The target was the Stage 0 sporulation protein A homolog from Acetobacterium.

Target sequence: MNNQIACYIADDSSLIRKIMSGICDEMGLSVLAEYENGDSMYESLTMLERTSPDVIFLDINMPGRSGKDLLDLLLDLNPEFIIIIVSSVDDTLLIKECLELGASNFIHKNTGKNAMKEIITTTLKNNGLV

Starting antibody Fv, with heavy (HC) and light (LC) chains each numbered sequentially: VH: QVQLQQSRAELARPGASVKMSCKASGYNFTIHAIQWVKQRPGQALEWIGYILLFAGIRKNNQKFKDKATLTADKSSSTAYMQLSSLTSDDSAVYYCARYDELDAYWGQGTTLTVSS VL: DIVLTQSPAILSVTPGDSVSLSCRASQSVDIDLHWYQQRSHESPRLLITYAEHRASGIPSRFSGNGSGTDFTLNINSVETEDFGMYFCQQESPSPDTFGGGTKLEIK

Predicted starting complex, target first:
Amino acid sequence: MNNQIACYIADDSSLIRKIMSGICDEMGLSVLAEYENGDSMYESLTMLERTSPDVIFLDINMPGRSGKDLLDLLLDLNPEFIIIIVSSVDDTLLIKECLELGASNFIHKNTGKNAMKEIITTTLKNNGLV
Amino acid sequence: QVQLQQSRAELARPGASVKMSCKASGYNFTIHAIQWVKQRPGQALEWIGYILLFAGIRKNNQKFKDKATLTADKSSSTAYMQLSSLTSDDSAVYYCARYDELDAYWGQGTTLTVSS
Amino acid sequence: DIVLTQSPAILSVTPGDSVSLSCRASQSVDIDLHWYQQRSHESPRLLITYAEHRASGIPSRFSGNGSGTDFTLNINSVETEDFGMYFCQQESPSPDTFGGGTKLEIK
């Protein structure tokens, strides 16, 4: 049995998905799936044909359903999901709302990779996974 | 527009301490890391560390662990770096910067001269 | 720590020449390699991020390629404003490190 922390990445930018996947590889996290939109990720999770993640990296600015609505749906599906918002949003109110809804942390897309890794590490420690 | 304004040049004696500032404007200061970098003439740039208030993270390059102390003030959107136990090797230009995935913003630099 | 080795140390060219600058990492940095320009008495200026992506406002004559340990910055048809120092940087794994630089100077 693989004891790696399992991740999904949902972001409509191929560069961001590659950056996040690279960070996961460097940290020893297993990226199980990547999605270009939140609805296809949500559908995949409800179909139960794929191993569920421990961690979801979620862009709240993807086309389609609002990122806050998706966050709410994901936590309704599994309140134990560790959801880290990865976004270009600078709006402090929106960030606070996502955290109040149950997001575990927030990474701005313009954060350097070193800082991204530290935020992820802190989030995993706070949730008992490392 | 994103702007990082650094404090003016410092002259110090060996053994002293100095504290430099980096005032940020044009963006949400707390959710972006501020990096600090040292540049001695004719040498490669050296990463000192960063501070990220939103995450409560301060990280130093191990080389600078006992040399540099990084702090920040949310209300003034200002990052600080204190250098202690100064030697001539600390004479350099020091930059603050905000690295981005597709951009970077650098302060104008603060020159520190350490002489007896 | 990752050592970034840049070559050549000095590159003397005439405006209009096309040049390539090399950066070699001591171990793989995947695509986490960034290029900066620094003119005399100026702060560094980001040119290329994540090996191949031009930063905002950077002219298309600048391009980057590579992954793993070997990276190249290309300048197609050098212009007079391009003379100065060029550094590569990696920021993962920690600590961030920089190359020693290549000086691009007029022949």
């Amino acid at each position: 049995m693989n004891n790696q922390i399992a991740c999904y990445i949902a972001d409509d930018s191929s560069l961001i998905r590659k950056i996040m996947s690279g960070i996961c590889d460097e940290m020893g996290l297993s990226v199980l799936a990547e999605y270009e939109n939140g609805d296809s990720m949500y559908e995949s999770l409800t179909m139960l044909e794929r191993t569920s993640p421990d961690v979801i990296f979620l862009d709240i600015n993807m086309p389609g359903r609002s990122g806050k609505d998706l966050l709410d749906l994901l936590l309704d599906l599994n309140p134990e999901f560790i959801i880290i918002i990865v976004s270009s949003v600078d709006d402090t109110l929106l960030i606070k709302e996502c955290l109040e809804l149950g997001a575990s942390n927030f990474i701005h897309k313009n954060t350097g990779k070193n800082a991204m890794k530290e935020i992820i590490t802190t989030t995993l420690k706070n949730n008992g996974l490392v | 527009q994103v702007q990082l304004q650094q404090s003016r040049a410092e002259l110090a004696r060996p053994g002293a301490s100095v504290k430099m500032s980096c005032k940020a404007s044009g963006y949400n200061f707390t959710i972006h890391a501020i990096q600090w970098v040292k540049q001695r003439p004719g040498q490669a740039l050296e990463w000192i560390g960063y501070i990220l208030l939103f995450a409560g993270i301060r990280k130093n390059n191990q080389k600078f662990k006992d040399k540099a102390t990084l702090t920040a003030d949310k209300s003034s959107s200002t990052a600080y770096m204190q250098l202690s136990s100064l030697t001539s090797d600390d004479s350099a230009v020091y930059y603050c910067a905000r690295y981005d995935e597709l951009d970077a913003y650098w302060g104008q630099g603060t020159t520190l001269t350490v002489s007896s | 720590d990752i050592v970034l080795t840049q070559s050549p140390a000095i590159l003397s060219v005439t405006p209009g020449d096309s040049v390539s600058l090399s950066c070699r990492a001591s171990q793989s940095v995947d695509i986490d390699l960034h290029w900066y320009q620094q003119r005399s008495h100026e702060s560094p200026r980001l040119l290329i991020t994540y090996a191949e992506h031009r930063a905002s406002g950077i002219p298309s004559r600048f391009s980057g390629n590579g992954s793993g340990t070997d990276f190249t910055l290309n300048i197609n048809s050098v212009e007079t404003e391009d003379f100065g120092m060029y550094f590569c940087q990696q920021e993962s794994p920690s600590p961030d490190t920089f190359g020693g630089g290549t000086k691009l100077e007029i022949k």

Every structure and effect described here came from comparing computed predictions, and none was measured.

## Variant 1

We begin with HC N28K/H32S, in the first heavy-chain loop. HC Asn28 had hydrogen-bonded to target Asp90 and Thr92, while HC His32 had bonded to target Asp90 and rested against His108.

Binding-wise, the variant was predicted to be impaired. The lysine hardly reached its neighbours, and the serine bonded to target Asn110 instead. Losing the bonds around target Asp90 was the likely cost, and the starting design remained the current lead.

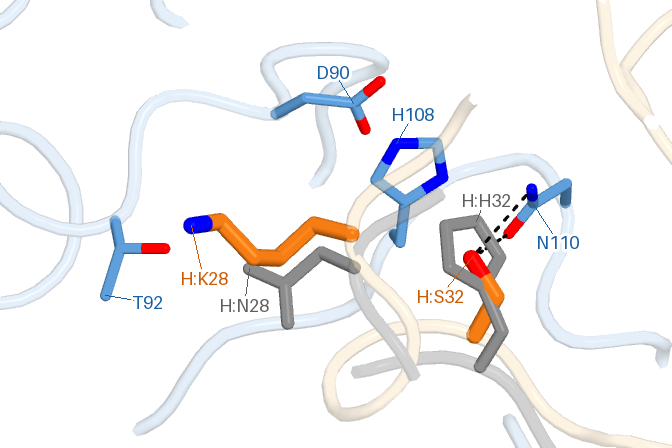
HC N28K/H32S beside target Asp90, Thr92, His108 and Asn110, with old side chains gray, new ones orange and target residues blue. The close-ups each come from a single predicted structure, whose polar contacts are dashed; the text goes by what most predictions agree on, which may be fewer bonds.

## Variant 2

Next came HC I57L/LC S92D. HC Ile57 had lain against target Glu118 and Ile119. LC Ser92, in the third light-chain loop, had hydrogen-bonded to target Glu26 and Lys117 and touched Lys113.

This variant was computed to be affinity-enhancing and became the current lead. The aspartate formed salt bridges with both target lysines, the leucine added target Ala115 to its contacts, and the backbone of HC Glu101 bonded to target Asn110. The salt bridges plausibly outweighed repulsion from nearby target Glu26, though neither substitution was tested alone.

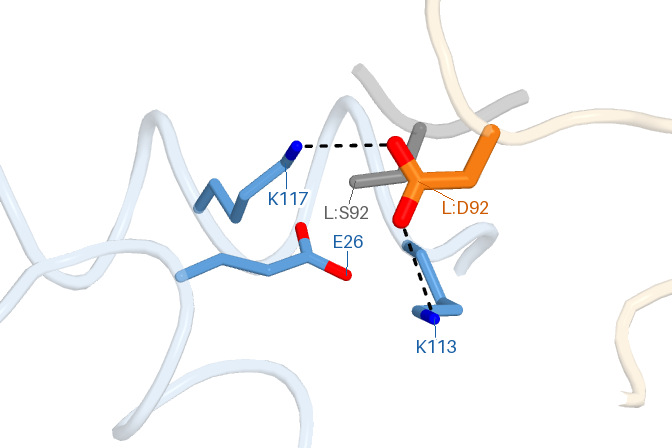
LC S92D among target Glu26, Lys113 and Lys117.

## Variant 3

HC Y99N/LC I31P replaced a tyrosine that grazed target Asn110 and an isoleucine that leaned on target Lys18.

In their presence, modelled binding appeared essentially unaffected, so the current lead stayed. The asparagine still grazed target Asn110, the proline made no lasting contact, and HC Glu101 left target Ile16. Apparently the lost contacts had contributed little.

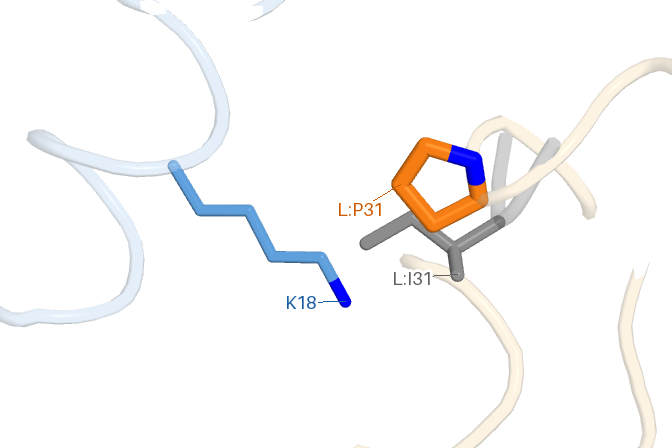
LC I31P next to target Lys18.

## Variant 4

Now consider HC I31L/A33P/F54W with LC I31F. HC Ile31 had touched target Asp90, Ile95 and His108, and HC Ala33 had no stable partner. HC Phe54 had sat against target Ile95 and Phe106, and LC Ile31 against target Lys18.

Under this variant, interaction was predicted to be favoured, and all four substitutions were carried forward. HC Pro33 reached target Thr111, and LC Phe31 added target Ile19. HC Trp54 kept the same hydrophobic partners, HC Leu31 gave up target His108, and the backbone of HC Asn28 gained a bond to target Asp90. Fuller coverage of nonpolar surface may explain the gain, but the credit belonged to the group.

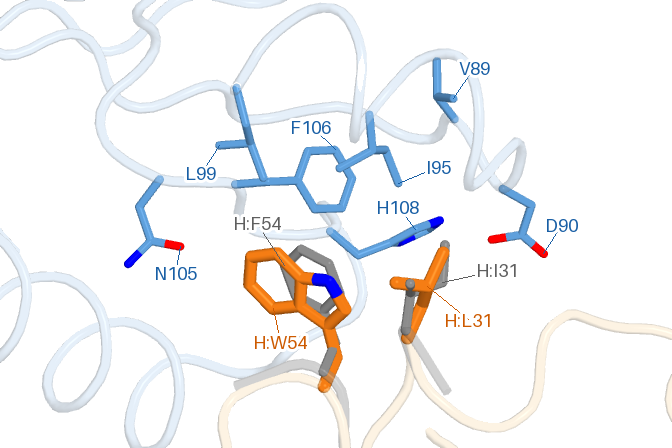
HC I31L/F54W near target Asp90, Ile95, Leu99, Phe106 and His108.

## Variant 5

With HC Y27R/H32N, we return to the first heavy-chain loop. HC Tyr27 had only brushed target Asp90, whereas HC His32 had bonded to it and lain against target His108 and Asn110.

The change decreased predicted affinity and was dropped. The new asparagine bonded to target His108 but left Asp90 and Asn110, and the arginine stayed peripheral. HC Asn28 lost its backbone-mediated bonds and its link to target Thr92. New contacts, including a bond from HC Trp54 to the target backbone, seemingly could not compensate.

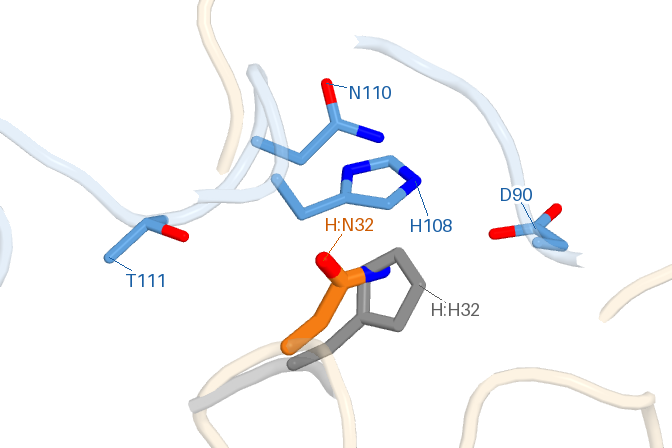
HC H32N with target Asp90, His108, Asn110 and Thr111.

## Variant 6

HC P33Y/L57H put aromatic rings where proline had met target Thr111 and leucine had met target Ala115 and Glu118.

Binding-wise, the variant was modelled as severely impaired, and the current lead held. The tyrosine touched target Thr111 and Gly112, the histidine shifted from target Ala115 to Ile119, and HC Tyr50 lost its bond to target Asn114. Perhaps the bulky tyrosine unsettled its neighbours, though the contacts hardly explained so large a drop.

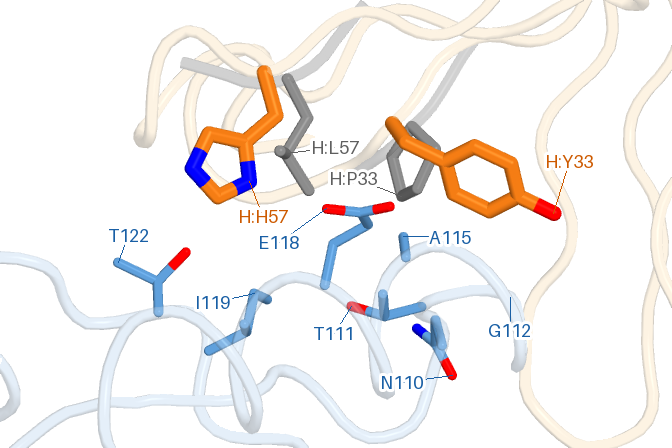
HC P33Y/L57H alongside target Thr111, Gly112, Ala115, Glu118 and Ile119.

## Variant 7

HC Y27F/N28D made two chemically small changes. The tyrosine had skimmed target Asp90, while the asparagine had hydrogen-bonded to both target Asp90 and Thr92.

With these substitutions, computed binding appeared diminished, and neither was kept. The phenylalanine remained marginal, and the aspartate retained only the bond to target Thr92. Asparagine's amide can donate a hydrogen bond, whereas a carboxylate cannot, and target Asp90 probably repelled the new charge as well.

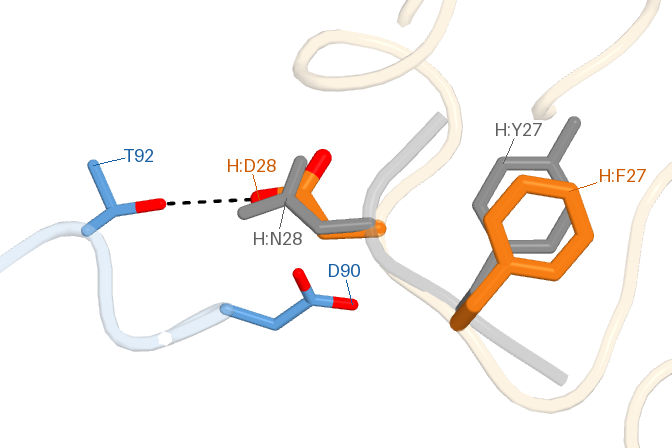
HC Y27F/N28D beside target Asp90 and Thr92.

## Variant 8

HC L31G/P33L/L57Q/L102I spanned all three heavy-chain loops. HC Leu31 had contacted target Asp90 and Ile95, HC Pro33 target Thr111, and HC Leu57 target Ala115 and Glu118. HC Leu102 had scarcely reached target Leu15.

The variant was predicted to be strongly affinity-lowering and was set aside. No reliable bound arrangement emerged, so there were no new contacts to interpret. Adding glycine while removing proline may have loosened the first loop.

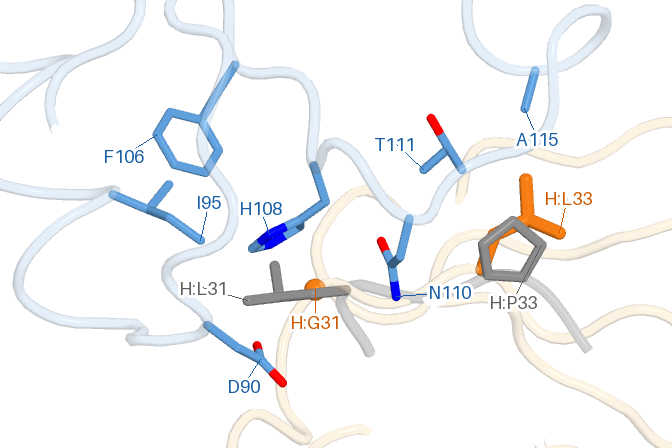
HC L31G/P33L with target Asp90, Ile95, Phe106 and Thr111.

## Variant 9

Then came HC P33A/Y50P/L57P/R98K. HC Tyr50 had bonded to target Asn114 and shared target Ala115 with HC Leu57, which also met target Glu118. HC Pro33 had touched target Thr111, and HC Arg98 had grazed target Asn110.

Here, modelled interaction was heavily disfavoured, leaving the current lead in place. The binder could not be positioned with confidence. Proline restricts the backbone and lacks an amide hydrogen, so the new prolines may have distorted the second heavy-chain loop.

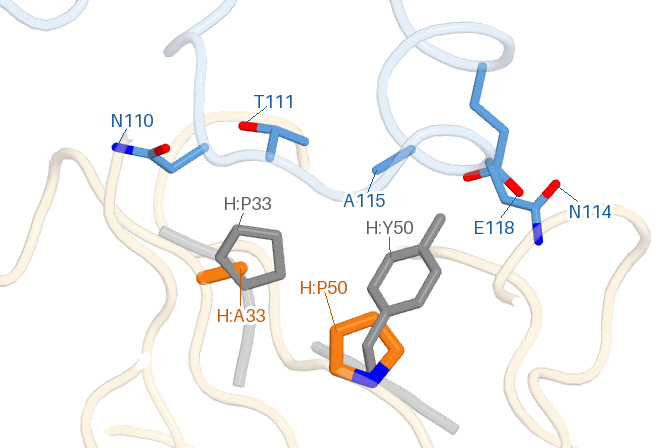
HC P33A/Y50P near target Thr111, Asn114 and Ala115.

## Variant 10

HC E101I/LC D32Q removed two negative charges. HC Glu101, in the third heavy-chain loop, had lain against target Ile16 and bonded through its backbone to target Asn110. LC Asp32 had touched target Lys113.

The change increased the binder's predicted affinity, and this variant became the current lead. The isoleucine kept those contacts and added target Leu15 and Lys109. The glutamine stayed against target Lys113, and HC Trp54 bonded to the backbone of target Phe106. A nonpolar side chain likely suited target Leu15 and Ile16 better than a carboxylate, which is costly to strip of water, although the two substitutions were not separated.

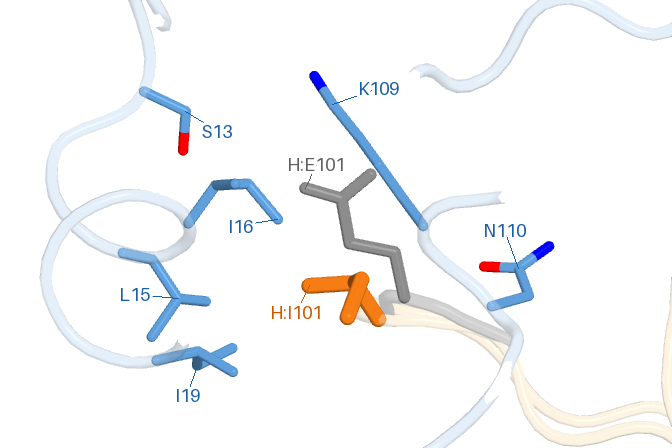
HC E101I among target Leu15, Ile16, Lys109 and Asn110.

## Variant 11

HC H32Y/P33S came with LC Q32E/D92E. HC His32 had bonded to target Asp90 and Asn110, and HC Pro33 had touched target Thr111. LC Gln32 had met target Lys113, while LC Asp92 had paired with target Lys113 and Lys117.

In binding terms, the variant was expected to be impaired, and it was not kept. The tyrosine bonded to target Asp90 and His108, and the serine to the backbone of target Thr111, but target Asn110 lost its bonds to HC positions 32 and 100. Each glutamate paired with a target lysine, yet both lay near target Glu26. That repulsion and the lost bonds may have outweighed the gains.

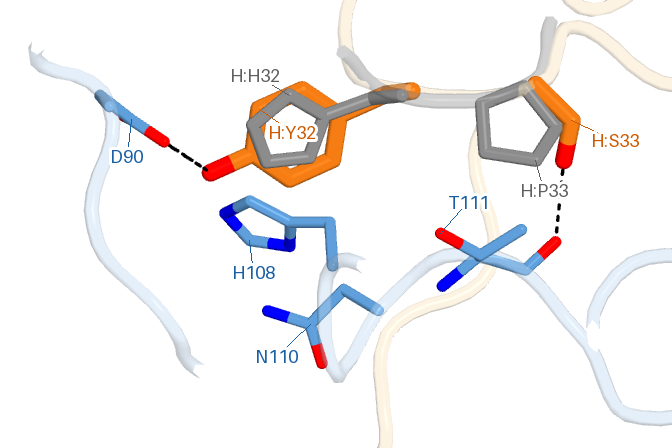
HC H32Y/P33S with target Asp90, His108, Asn110 and Thr111.

## Variant 12

HC Y27Q/LC Y50F exchanged two tyrosines, the first at the fringe of target Asp90 and the second against target Leu15 and Ile19.

In their presence, predicted binding appeared diminished, so the current lead stood. The phenylalanine kept both partners and the glutamine remained peripheral. However, HC Ile101 lost its backbone bond to target Asn110, and HC Asn28 sat less snugly on target Asp90, suggesting an indirect cost.

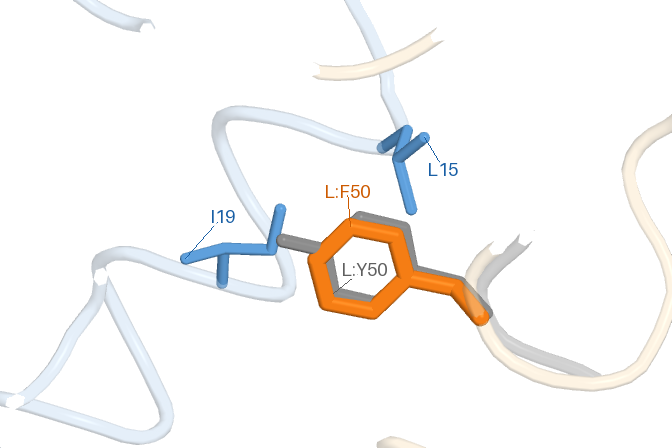
LC Y50F against target Leu15 and Ile19.

## Variant 13

Next was HC Y27R/Y99H/D100Y with LC F31L. The two old tyrosines had made only glancing contact, but HC Asp100 had bonded to target Asn110, and LC Phe31 had covered target Lys18 and Ile19.

The variant was computed to be sharply affinity-lowering and was discarded. The arginine gained a salt bridge to target Asp90, but HC Tyr100 found no steady partner and HC His32 let go of target Asn110. LC Leu31 missed target Ile19, and HC Ile101 left target Ile16. The new ion pair apparently could not offset damage to both polar and hydrophobic contacts.

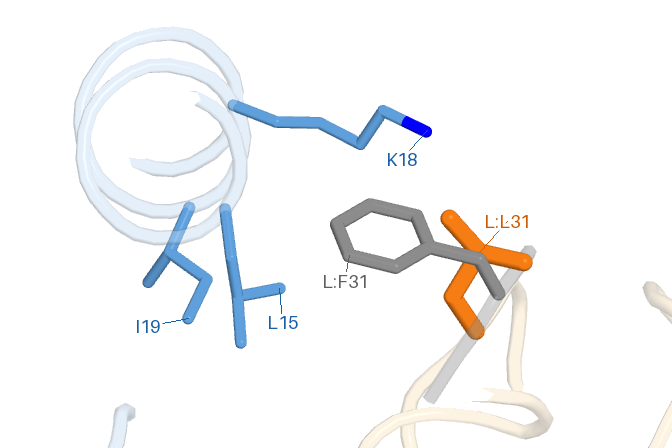
LC F31L near target Leu15, Lys18 and Ile19.

## Variant 14

HC N28T/T30I altered the asparagine bonded to target Asp90 and Thr92, along with a threonine that had no regular contact.

Under this variant, interaction was predicted to be disfavoured, and the current lead remained. HC Thr28 still bonded to target Asp90 but no longer to Thr92, which HC Leu31 now touched and HC Ile30 merely brushed. HC His32 also lost target Asn110. Nonpolar contact was probably a poor exchange for those hydrogen bonds.

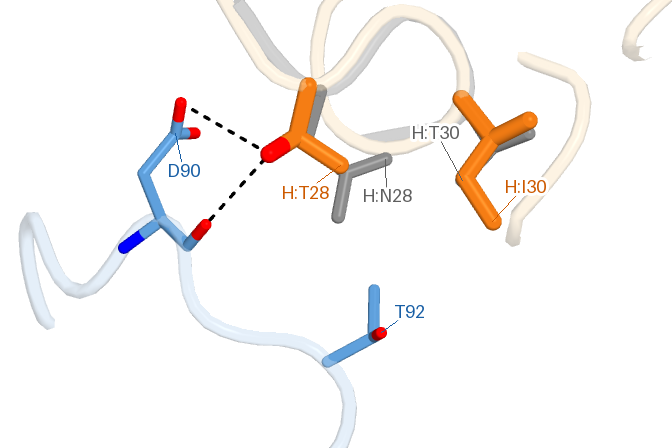
HC N28T/T30I beside target Asp90 and Thr92.

## Variant 15

HC T30I/LC S94E changed the rim of the interface, where HC Thr30 had lacked a stable partner and LC Ser94 had just reached target Asn114.

The change did not appreciably alter modelled affinity and was not adopted. The isoleucine stayed out of contact, which pointed to HC N28T as the likelier liability in the previous variant. The glutamate settled against target Asn114, which gained a bond to the backbone of LC Glu91 but lost one to HC Tyr50, perhaps an even trade.

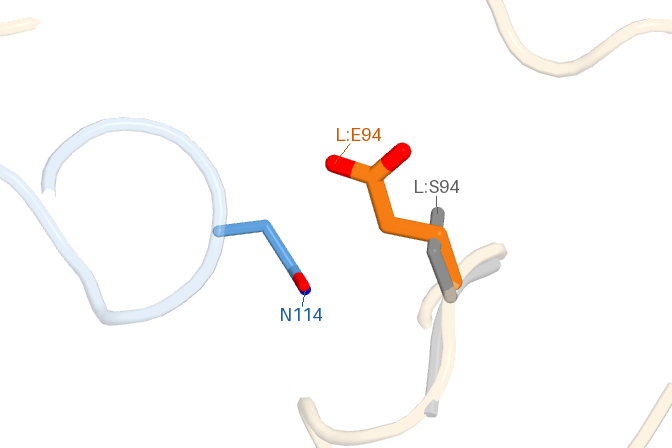
LC S94E next to target Asn114.

## Variant 16

In HC Y50L/L52R/R98K/Y99F, the best-connected old residue was HC Tyr50, bonded to target Asn114 and resting on Ala115. HC Leu52 had skimmed target Thr111, Ala115 and Ile119, and the other two had grazed target Asn110.

Binding-wise, the variant was predicted to be greatly impaired, and it was dropped. With no dependable bound structure, the cause stayed uncertain. Placing a long, charged arginine by a largely nonpolar patch was one possibility, and losing the HC Tyr50 ring was another.

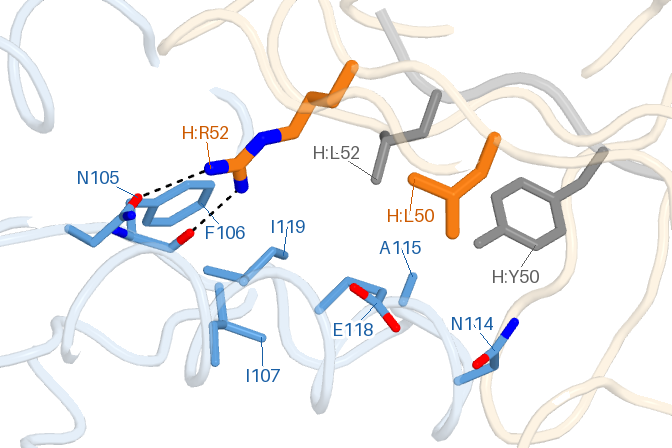
HC Y50L/L52R with target Phe106, Asn114, Ala115 and Ile119.

## Variant 17

LC E52D/S94E shortened a glutamate with no consistent target contact and again replaced the serine at the edge of target Asn114.

With this pair, computed binding appeared about the same, and the current lead was retained. The aspartate found no partner, while LC Glu94 met target Asn114, whose hydrogen bond again moved from HC Tyr50 to the backbone of LC Glu91. The repeat supported the idea of an even trade.

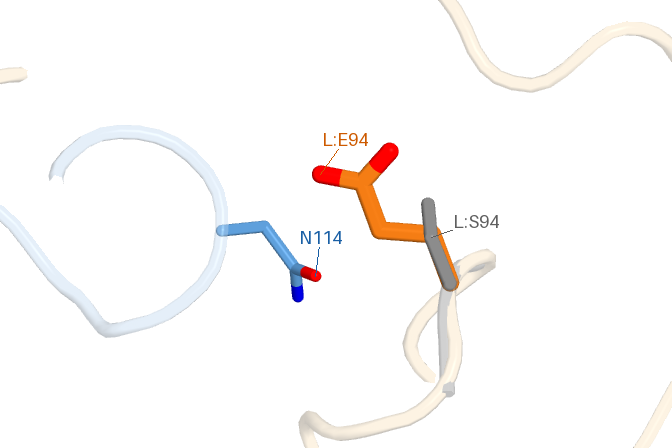
LC S94E beside target Asn114.

## What the predictions favoured

The best design overall was variant 10, carrying HC I31L/A33P/F54W/I57L/E101I and LC I31F/D32Q/S92D. Its predicted binding was far better than that of the start, and its interface was modelled with confidence.

Final sequence: VH: QVQLQQSRAELARPGASVKMSCKASGYNFTLHPIQWVKQRPGQALEWIGYILLWAGLRKNNQKFKDKATLTADKSSSTAYMQLSSLTSDDSAVYYCARYDILDAYWGQGTTLTVSS VL: DIVLTQSPAILSVTPGDSVSLSCRASQSVDFQLHWYQQRSHESPRLLITYAEHRASGIPSRFSGNGSGTDFTLNINSVETEDFGMYFCQQEDPSPDTFGGGTKLEIK

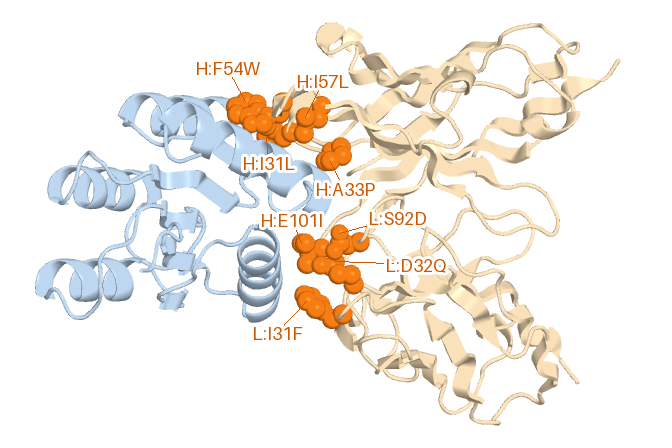
The final complex, with the target pale blue, the binder pale orange and side chains that differ from the start as orange spheres.

So what did this target want? First, the predictions favoured precise polar partners: HC Asn28 for target Asp90 and Thr92, HC His32 between target Asp90 and Asn110, and HC Asp100 for target Asn110. Every variant replacing one of these fared worse, though always with other substitutions present.

Second, they favoured nonpolar cover. HC Leu31 and Trp54 lay over target Ile95 and Phe106, while HC Ile101, LC Phe31 and LC Tyr50 covered the target helix bearing Leu15, Ile16 and Ile19. Compact HC Pro33 fitted against target Thr111, and HC Tyr50 and Leu57 met the target helix around Ala115. Third, they favoured a short acidic side chain at LC position 92, reaching both target Lys113 and Lys117.

The predictions argued against an acid at HC position 28, further negative charge near target Glu26, bulky residues at HC position 33, and prolines or a position 52 arginine in the second heavy-chain loop. Because substitutions came in groups, each warning was an inference. The designs predicted to bind best added hydrophobic contact and matched charges while preserving the hydrogen bonds around target Asp90 and Asn110.